# Nanobody mutations against a Hymenobacter rhodanese-like protein

The target, a rhodanese-like domain-containing protein from Hymenobacter: MVVLDVRTPEEFSTGHLRGAQNLNFRDPNFPSLLAGLDTTKTYVLYCASGNRSGKASVLMQEKGFRKLVNAGAYKDLKAAGVKTE

The starting nanobody, numbered sequentially along its chain: QVQLQESGGGLVQPGGSLRLSCAASGRTSNLYIMGWFRQAPGKGREFVASIFWAAGDTDYTDSVKGRFTISRDNAKNTMYLQMNNLKPEDTATYYCARGTTLGLGRDAEDYPHWGQGTQVTVSS

Here is the predicted structure of the unmutated complex.
């Protein structure tokens, strides 16, 4: 299971979920970055509001990713007690 | 507020089976981990199994692999532990727990919410 923070590197550096991997959805190379990922793993995506993570989830589903969870907004996850760093 | 209630414990002979249930209440998202821990007399709490609620991914301690199965029923907000081929060393109080991590966690510190426990005794 992999947690993806699809926010910008700047957003990520100001605080992110513990153990999250940053994969910037607004990077023009985002589709190419997906090619390096194991499509059989479970991916949990979040961003600032849930909008980018929702769009990223749709694109990943189209590319054959099997188990995708849109976890929504970083601040809601942090307020719910998910560990951050 | 999360409230957890275990049931299904009891006395069973070696080789027997039990199914534990953990009913969860309170308003929560699907973005959490739930787990089973056990504590034998004179020992600390030991990780048994966990499930990531949203996706159903599971993890087990080595000593129960192939014998125990963790599962969930989203509609009932209930977690289960099917325990087959029970051994005397499985004797313990079994606790359900709910964690705040999105990953599969084995450490009790990752679980701020705990049930009251249910006793499982495996004895000839």
């Amino acid at each position: 299971m992999v947690v993806l923070d699809v926010r910008t590197p700047e957003e990520f550096s100001t605080g992110h979920l513990r153990g999250a991997q940053n994969l910037n959805f607004r990077d023009p190379n985002f589709p190419s970055l997906l090619a390096g990922l194991d499509t059989t793993k479970t991916y949990v995506l979040y961003c600032a509001s849930g909008n980018r993570s929702g769009k990223a989830s749709v694109l990943m589903q189209e590319k054959g990713f099997r188990k995708l969870v849109n976890a929504g907004a970083y601040k809601d996850l942090k307020a719910a007690g998910v560990k951050t760093e | 507020q999360v409230q957890l209630q275990e049931s299904g414990g009891g006395l069973v002979q070696p080789g027997g089976s039990l199914r534990l249930s953990c009913a969860a209440s309170g308003r929560t998202s699907n973005l959490y981990i739930m787990g089973w821990f056990r504590q034998a007399p004179g020992k600390g709490r030991e990780f048994v199994a966990s499930i990531f609620w949203a996706a159903g991914d599971t993890d087990y301690t080595d000593s129960v692999k192939g014998r125990f199965t963790i599962s969930r029923d989203n509609a009932k907000n209930t977690m289960y532990l099917q325990m087959n081929n029970l051994k005397p060393e499985d004797t313990a109080t079994y606790y359900c727990a709910r964690g705040t991590t999105l990953g599969l966690g084995r450490d009790a510190e990752d679980y701020p919410h705990w049930g009251q426990g249910t006793q499982v005794t495996v004895s000839s």

All structures and outcomes here are computed predictions, untested by experiment.

## CDR3 and the target's Arg18 and Lys83

The first design carries p.Glu109Gly and is predicted to bind about as strongly as the starting nanobody, which stays the best design so far. Glutamate and glycine alike only graze target Lys83, so this CDR3 charge seems to contribute little.

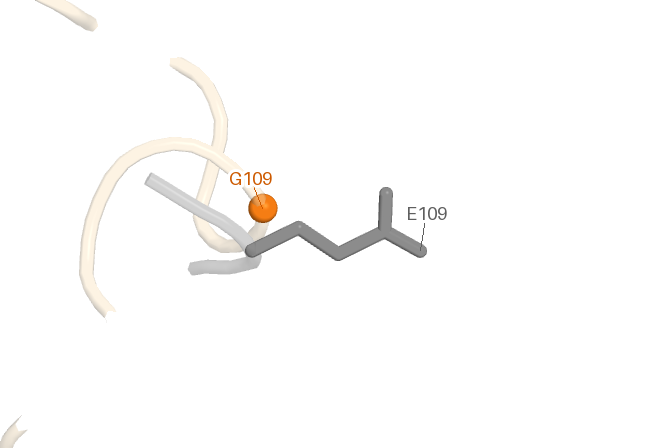
p.Glu109Gly, with no target residue near enough to draw; close-ups show old side chains in gray, new ones in orange and target residues in blue. Dashes in these pictures mark polar contacts in a single prediction; the description keeps to bonds found in a majority of the models.

For p.Gly103Leu/p.Glu109Gly, the prediction is an improvement, and both mutations are kept. Gly103 merely brushed target Met1, whereas leucine lies against target Val3 and Gly19. Gly109 now makes a backbone hydrogen bond to target Lys83, and binder Asp110 adds a salt bridge to target Arg18. Binder Thr100 loses its hydrogen bond to target Gly81, and binder Leu102 eases off target Val82. Since Gly109 alone was neutral, Leu103 probably drives the gain, perhaps with its help.

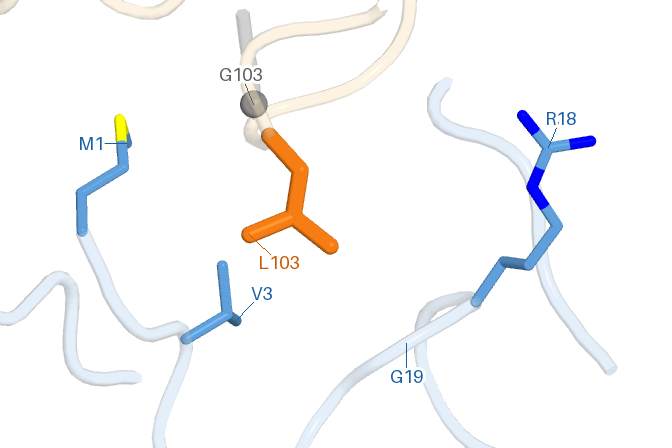
p.Gly103Leu beside target Met1, Val3, Arg18 and Gly19.

Modelled binding after p.Leu102Met/p.Asp110Gly is far worse than for the best design so far, with no reliable placement on the target. Leu102 lightly touched a hydrophobic patch including target Val3, Leu17, Val44 and Val82, and Asp110 paired with target Arg18 and Lys83. Glycine cannot form those salt bridges, though either mutation could be responsible.

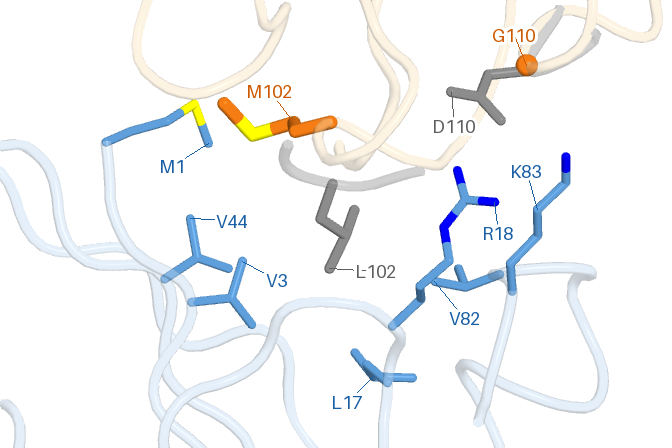
p.Leu102Met/p.Asp110Gly laid onto the earlier pose, near target Leu17, Arg18, Val82 and Lys83.

With p.Thr101Ser, predicted affinity holds, and threonine stays. It only skimmed target Arg18 and Lys83, and serine makes no consistent contact, so the missing methyl group apparently matters little here.

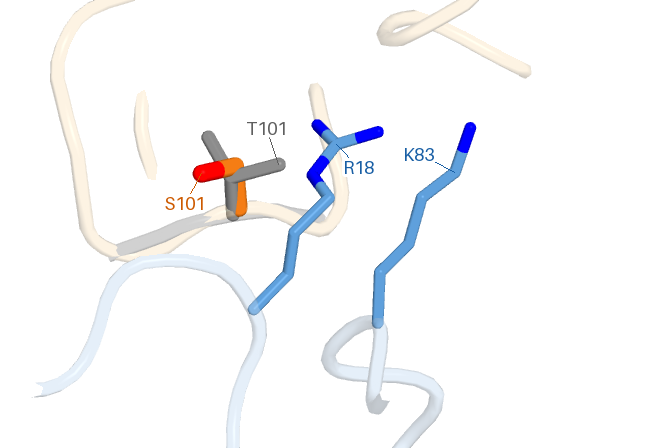
p.Thr101Ser with target Arg18 and Lys83.

Next, p.Ala108Pro gives a binder predicted to be about as tight as the best design so far, and is not adopted. Neither residue steadily touches the target, and the loop seems to tolerate proline's restricted backbone.

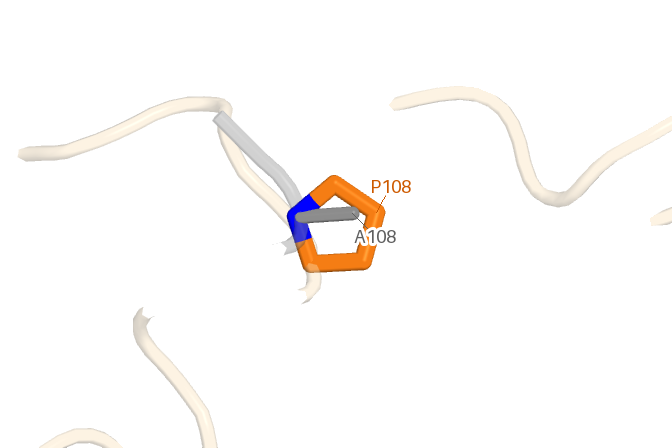
p.Ala108Pro, with no target residue close enough to draw.

## The loops on the hydrophobic face and its rim

The sequence containing p.Phe52Trp/p.Leu102Met/p.Leu103Phe is predicted to bind far more loosely, and no trustworthy complex emerges. Phe52, in CDR2, rested on target Met1 and Val44, Leu102 skirted the hydrophobic patch, and Leu103 covered target Val3 and Gly19. The replacements stay hydrophobic but change size or shape, which may spoil the fit. Their effects cannot be separated.

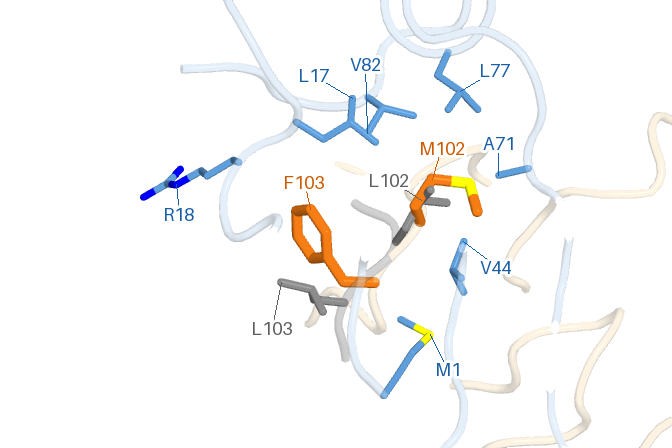
p.Leu102Met/p.Leu103Phe with target Met1, Leu17, Arg18, Val44 and Val82.

The p.Asp110Asn variant is expected to bind far less strongly than the best design so far, and cannot be placed with confidence. Asparagine has nearly the shape of aspartate without its charge, which points to the salt bridges with target Arg18 and Lys83 as an important anchor.

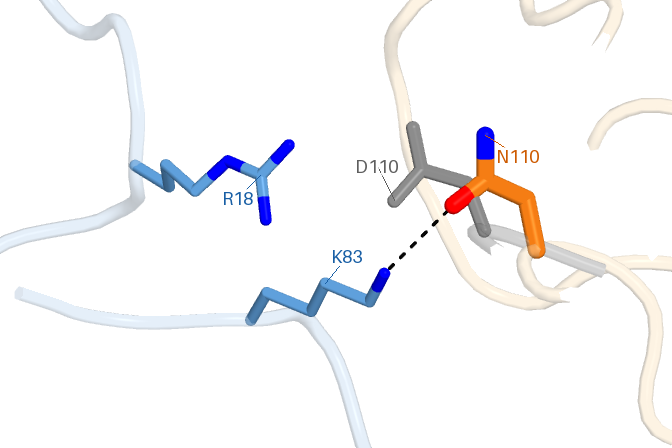
p.Asp110Asn with target Arg18 and Lys83.

For p.Leu31Tyr/p.Ala54Phe/p.Leu103Gln, the prediction is a large setback, with no dependable binding arrangement. Leu31, in CDR1, sat on target Ala71, Ala54 on target Val69, and Leu103 on target Val3 and Gly19. Two new aromatic rings could crowd the interface, and glutamine is more polar than leucine, but no one mutation can be blamed.

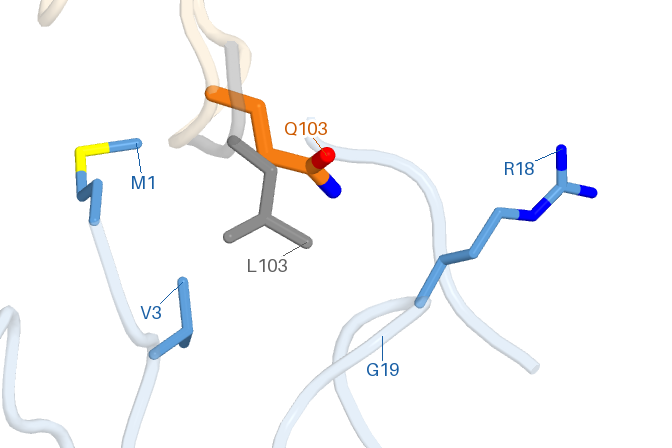
p.Leu103Gln near target Met1, Val3, Arg18 and Gly19.

Predicted binding after p.Leu31Ile/p.Thr100Leu/p.Pro112Gly is better than that of the best design so far, and all three are carried forward. Ile31 keeps the contact with target Ala71. Where Thr100 only grazed target residues 81 to 83, Leu100 lies against Lys83 and forms a backbone-to-backbone hydrogen bond with it. Binder Leu102 also settles onto target Leu17 and Val82, while position 112 has no steady contact either way. A better-seated CDR3 is a plausible explanation, though the credit belongs to the set.

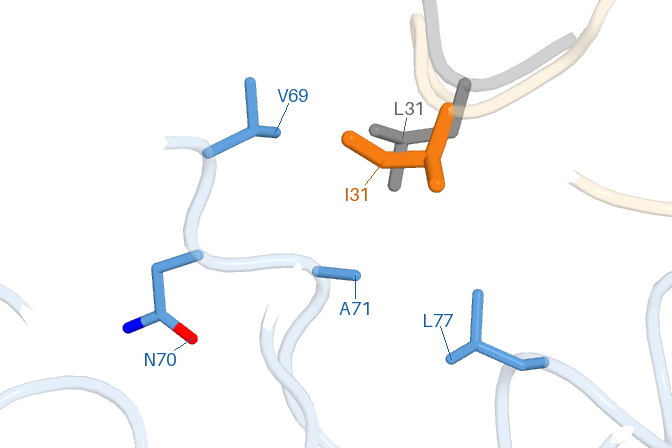
p.Leu31Ile with target Val69, Asn70, Ala71 and Leu77.

As a result of p.Leu102Arg, computed affinity falls sharply and the complex becomes uncertain. Leucine nestled against target Leu17 and Val82. A long, charged side chain is probably hard to accommodate on that nonpolar surface, especially with target Arg18 nearby.

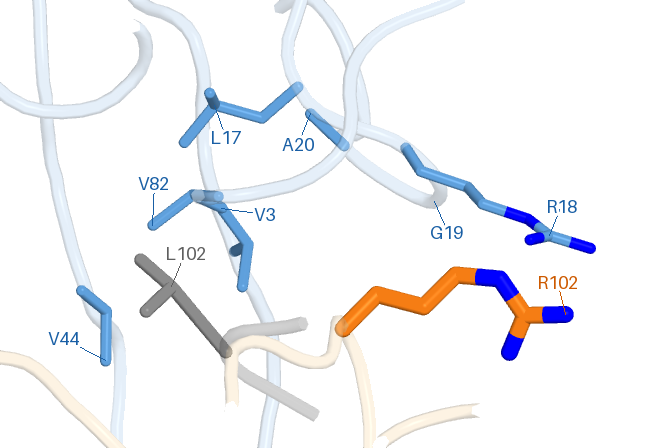
p.Leu102Arg laid onto the earlier pose, near target Val3, Leu17, Arg18 and Val82.

The design with p.Ile31Val/p.Leu100Pro/p.Thr101Ala is predicted to be a looser binder than the best design so far. The shorter Val31 hardly reaches target Ala71, and Ala101 loses threonine's faint contacts. Pro100, which has no backbone NH, sits on target Gly81 and Val82, and the hydrogen bonds from binder positions 100 and 109 to target Lys83 disappear. Binder Leu102 shifts from target Val82 toward Val3 and Val44. The weaker hold on Lys83 may explain the decline, but no mutation is isolated.

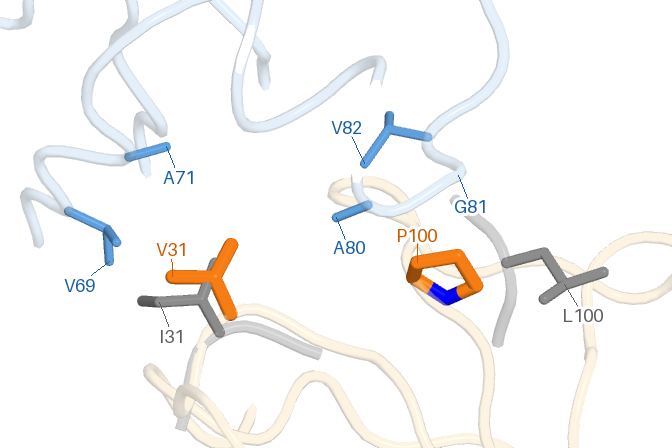
p.Leu100Pro/p.Ile31Val, with the old binder laid onto the new pose, near target Val69, Ala71, Gly81 and Val82.

The sequence containing p.Leu103Lys binds with essentially unchanged predicted tightness, so leucine stays. Lysine gives up the contact with target Val3 but still lies against target Gly19 and hydrogen-bonds to its backbone. This position can apparently trade a nonpolar contact for a polar one.

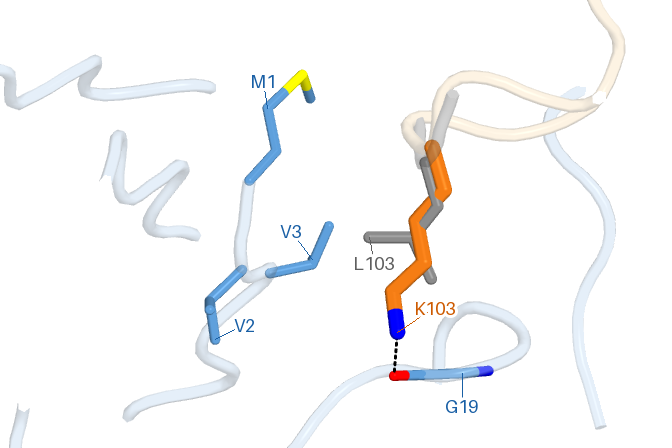
p.Leu103Lys with target Met1, Val2, Val3 and Gly19.

The p.Ile31Leu/p.Thr101Ser variant is predicted to bind less strongly than the best design so far. Leu31 still meets target Ala71, and Ser101 makes no lasting contact. The larger changes lie elsewhere: binder Leu100 loses its packing and hydrogen bond with target Lys83, and binder Leu102 moves from target Leu17 to Val44. Serine was neutral earlier, which hints that isoleucine matters at 31, but the surrounding sequence has since changed.

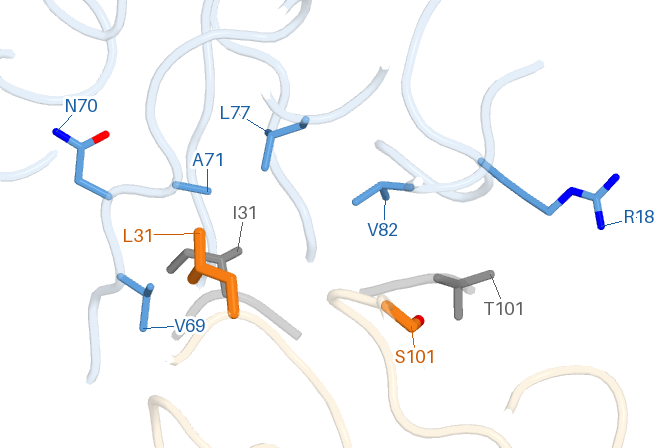
p.Ile31Leu/p.Thr101Ser with target Arg18, Val69, Ala71, Leu77 and Val82.

For p.Phe52Leu, the prediction is a large setback that leaves no credible pose. The phenylalanine ring spanned target Met1, Val44 and Val69. Leucine is also hydrophobic, but is probably too small and differently shaped to cover all three.

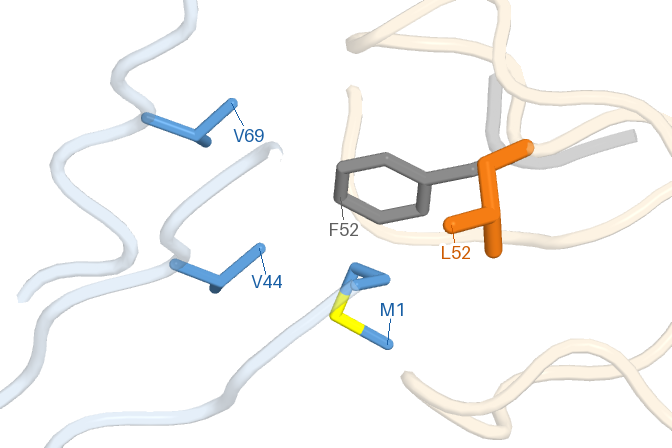
p.Phe52Leu with target Met1, Val44 and Val69.

## The middle and far side of CDR3

Modelled binding after p.Gly105Glu is far better than that of the best design so far, and the mutation is kept. The contacts do not explain this: neither residue steadily touches the target, and binder Leu102 even loses its packing against target Leu17. Replacing a flexible glycine might steady the loop, but that is conjecture.

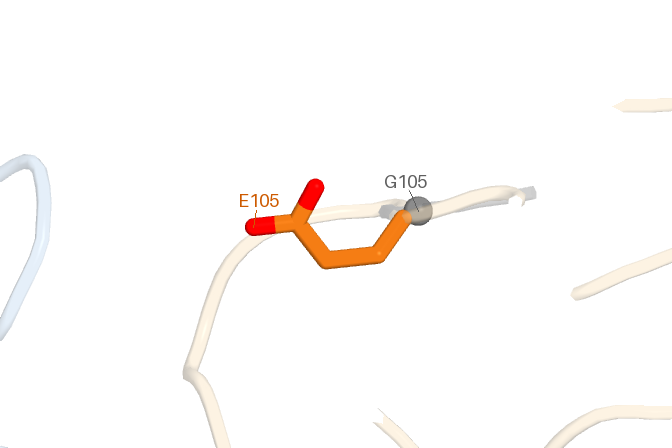
p.Gly105Glu, with no target residue close enough to draw.

With p.Leu103Ile/p.Gly109Ala/p.Asp110Ser, predicted affinity decreases. Ile103 only brushes target Val3, Ala109 loses the backbone hydrogen bond to target Lys83, and Ser110 forms neither salt bridge. Any of these losses could contribute. The decline is milder than with Asn110 earlier, so this version of the nanobody may depend less completely on the charge.

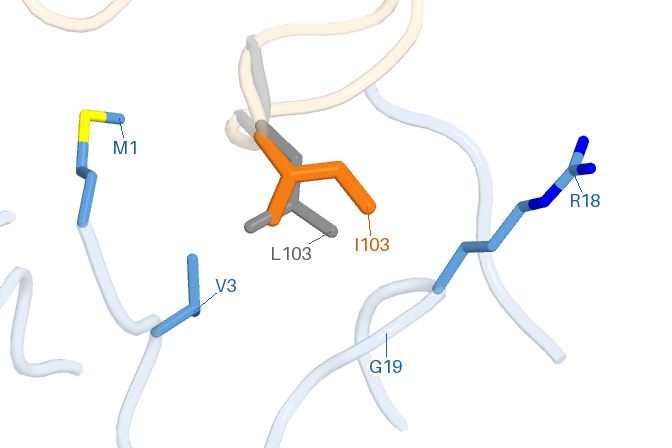
p.Leu103Ile near target Met1, Val3, Arg18 and Gly19.

## CDR2 and the surface around target Thr42

The design with p.Ala55Tyr/p.Asp57Met is expected to be a far looser binder than the best design so far, and its position on the target is unresolved. Ala55 made a backbone hydrogen bond to target Lys67. Asp57 formed a salt bridge with that lysine, hydrogen-bonded to target Thr42 and lay against target Met1. Methionine cannot reproduce that polar network, and tyrosine's bulk may add to the cost.

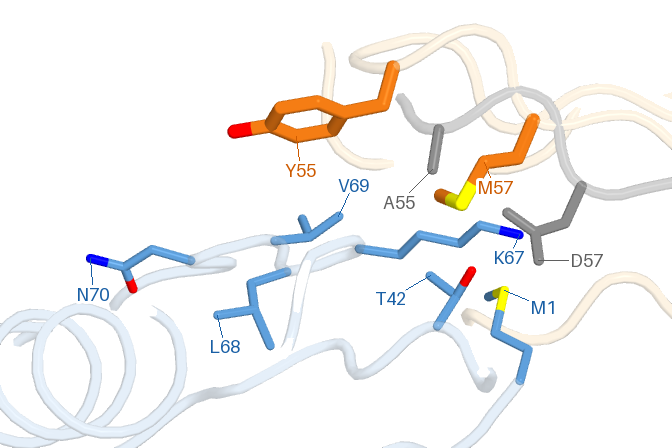
p.Asp57Met/p.Ala55Tyr with target Met1, Thr42, Lys67 and Val69.

The sequence containing p.Asp57Tyr is predicted to bind far more loosely. Tyrosine leans on target Lys67, but the salt bridge and the contacts with target Thr42 and Met1 are gone, and binder Ala54 leaves target Val69. New packing of binder Leu102 on target Leu17 and Leu77 does not compensate. This single mutation suggests that the site needs a compact acidic side chain.

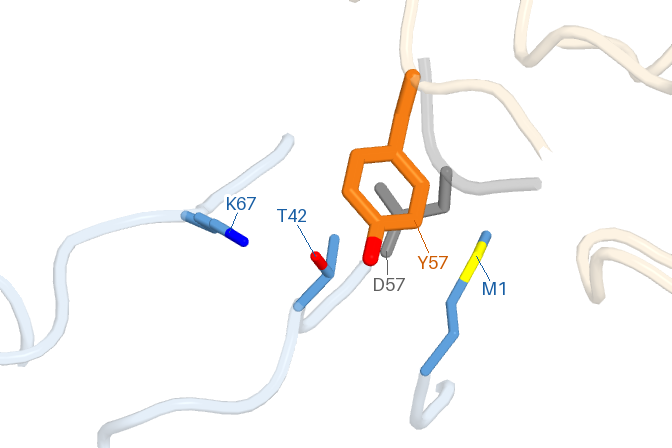
p.Asp57Tyr with target Met1, Thr42 and Lys67.

The p.Phe52Leu/p.Thr101Ile variant is predicted to bind far less strongly than the best design so far, with no convincing complex. It removes the ring from target Met1, Val44 and Val69, and replaces a threonine that only skimmed target Arg18, Val82 and Lys83. Leu52 alone was similarly damaging in an earlier design, so it probably suffices here, and Ile101 offers no rescue.

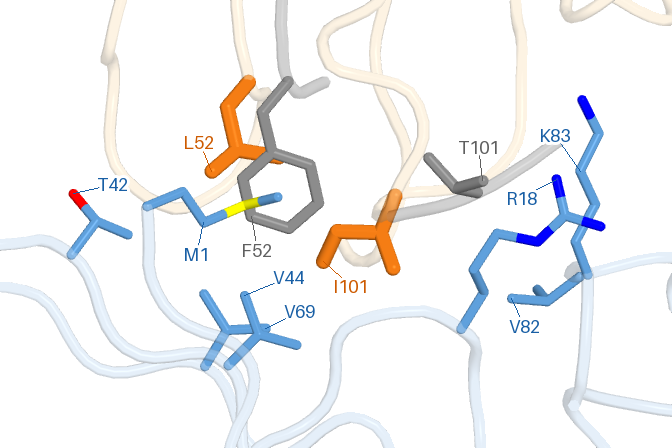
p.Phe52Leu/p.Thr101Ile with target Met1, Arg18, Val44, Val69, Val82 and Lys83.

## The whole interface

The best design overall carries p.Leu31Ile/p.Thr100Leu/p.Gly103Leu/p.Gly105Glu/p.Glu109Gly/p.Pro112Gly. It is predicted to bind far better than the starting nanobody, and its interface is modelled with confidence.

Its sequence is: QVQLQESGGGLVQPGGSLRLSCAASGRTSNIYIMGWFRQAPGKGREFVASIFWAAGDTDYTDSVKGRFTISRDNAKNTMYLQMNNLKPEDTATYYCARGLTLLLERDAGDYGHWGQGTQVTVSS

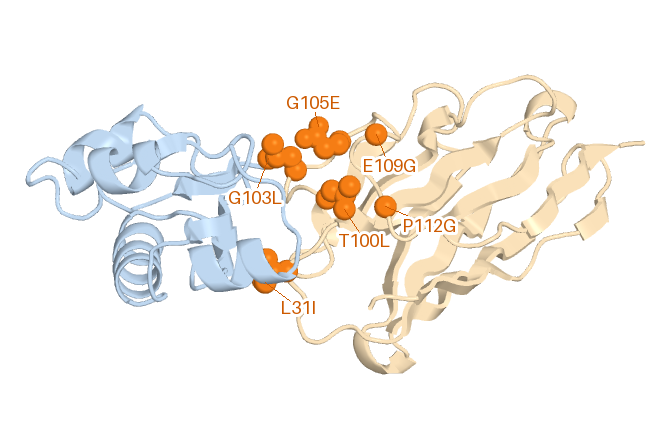
The final complex, with the target in pale blue, the binder in pale orange and side chains that differ from the start as orange spheres.

The predictions favor a well-fitted hydrophobic center held by two acidic anchors. In the center, binder Phe52 covers target Met1, Val44 and Val69, with Ala54 also on Val69. Binder Ile31 meets target Ala71 and Leu77, while the leucines at 102, 103 and 104 meet target Val82, Val3 and Met1, respectively. Position 103 also accepts lysine.

Of the anchors, binder Asp57 engages target Thr42 and Lys67, supported by the backbone of Ala55, and binder Asp110 pairs with target Arg18 and Lys83. The preferred designs also hold Lys83 through backbone hydrogen bonds from Leu100 and Gly109, and glutamate is strongly favored over glycine at 105 despite making no steady contact.

The changes to avoid, on these predictions, are removing either aspartate's charge, shrinking Phe52 to leucine and putting arginine at 102. Added aromatic bulk at 31, 52, 54, 55 or 103 and proline at 100 also fare poorly, though they appear only alongside other mutations.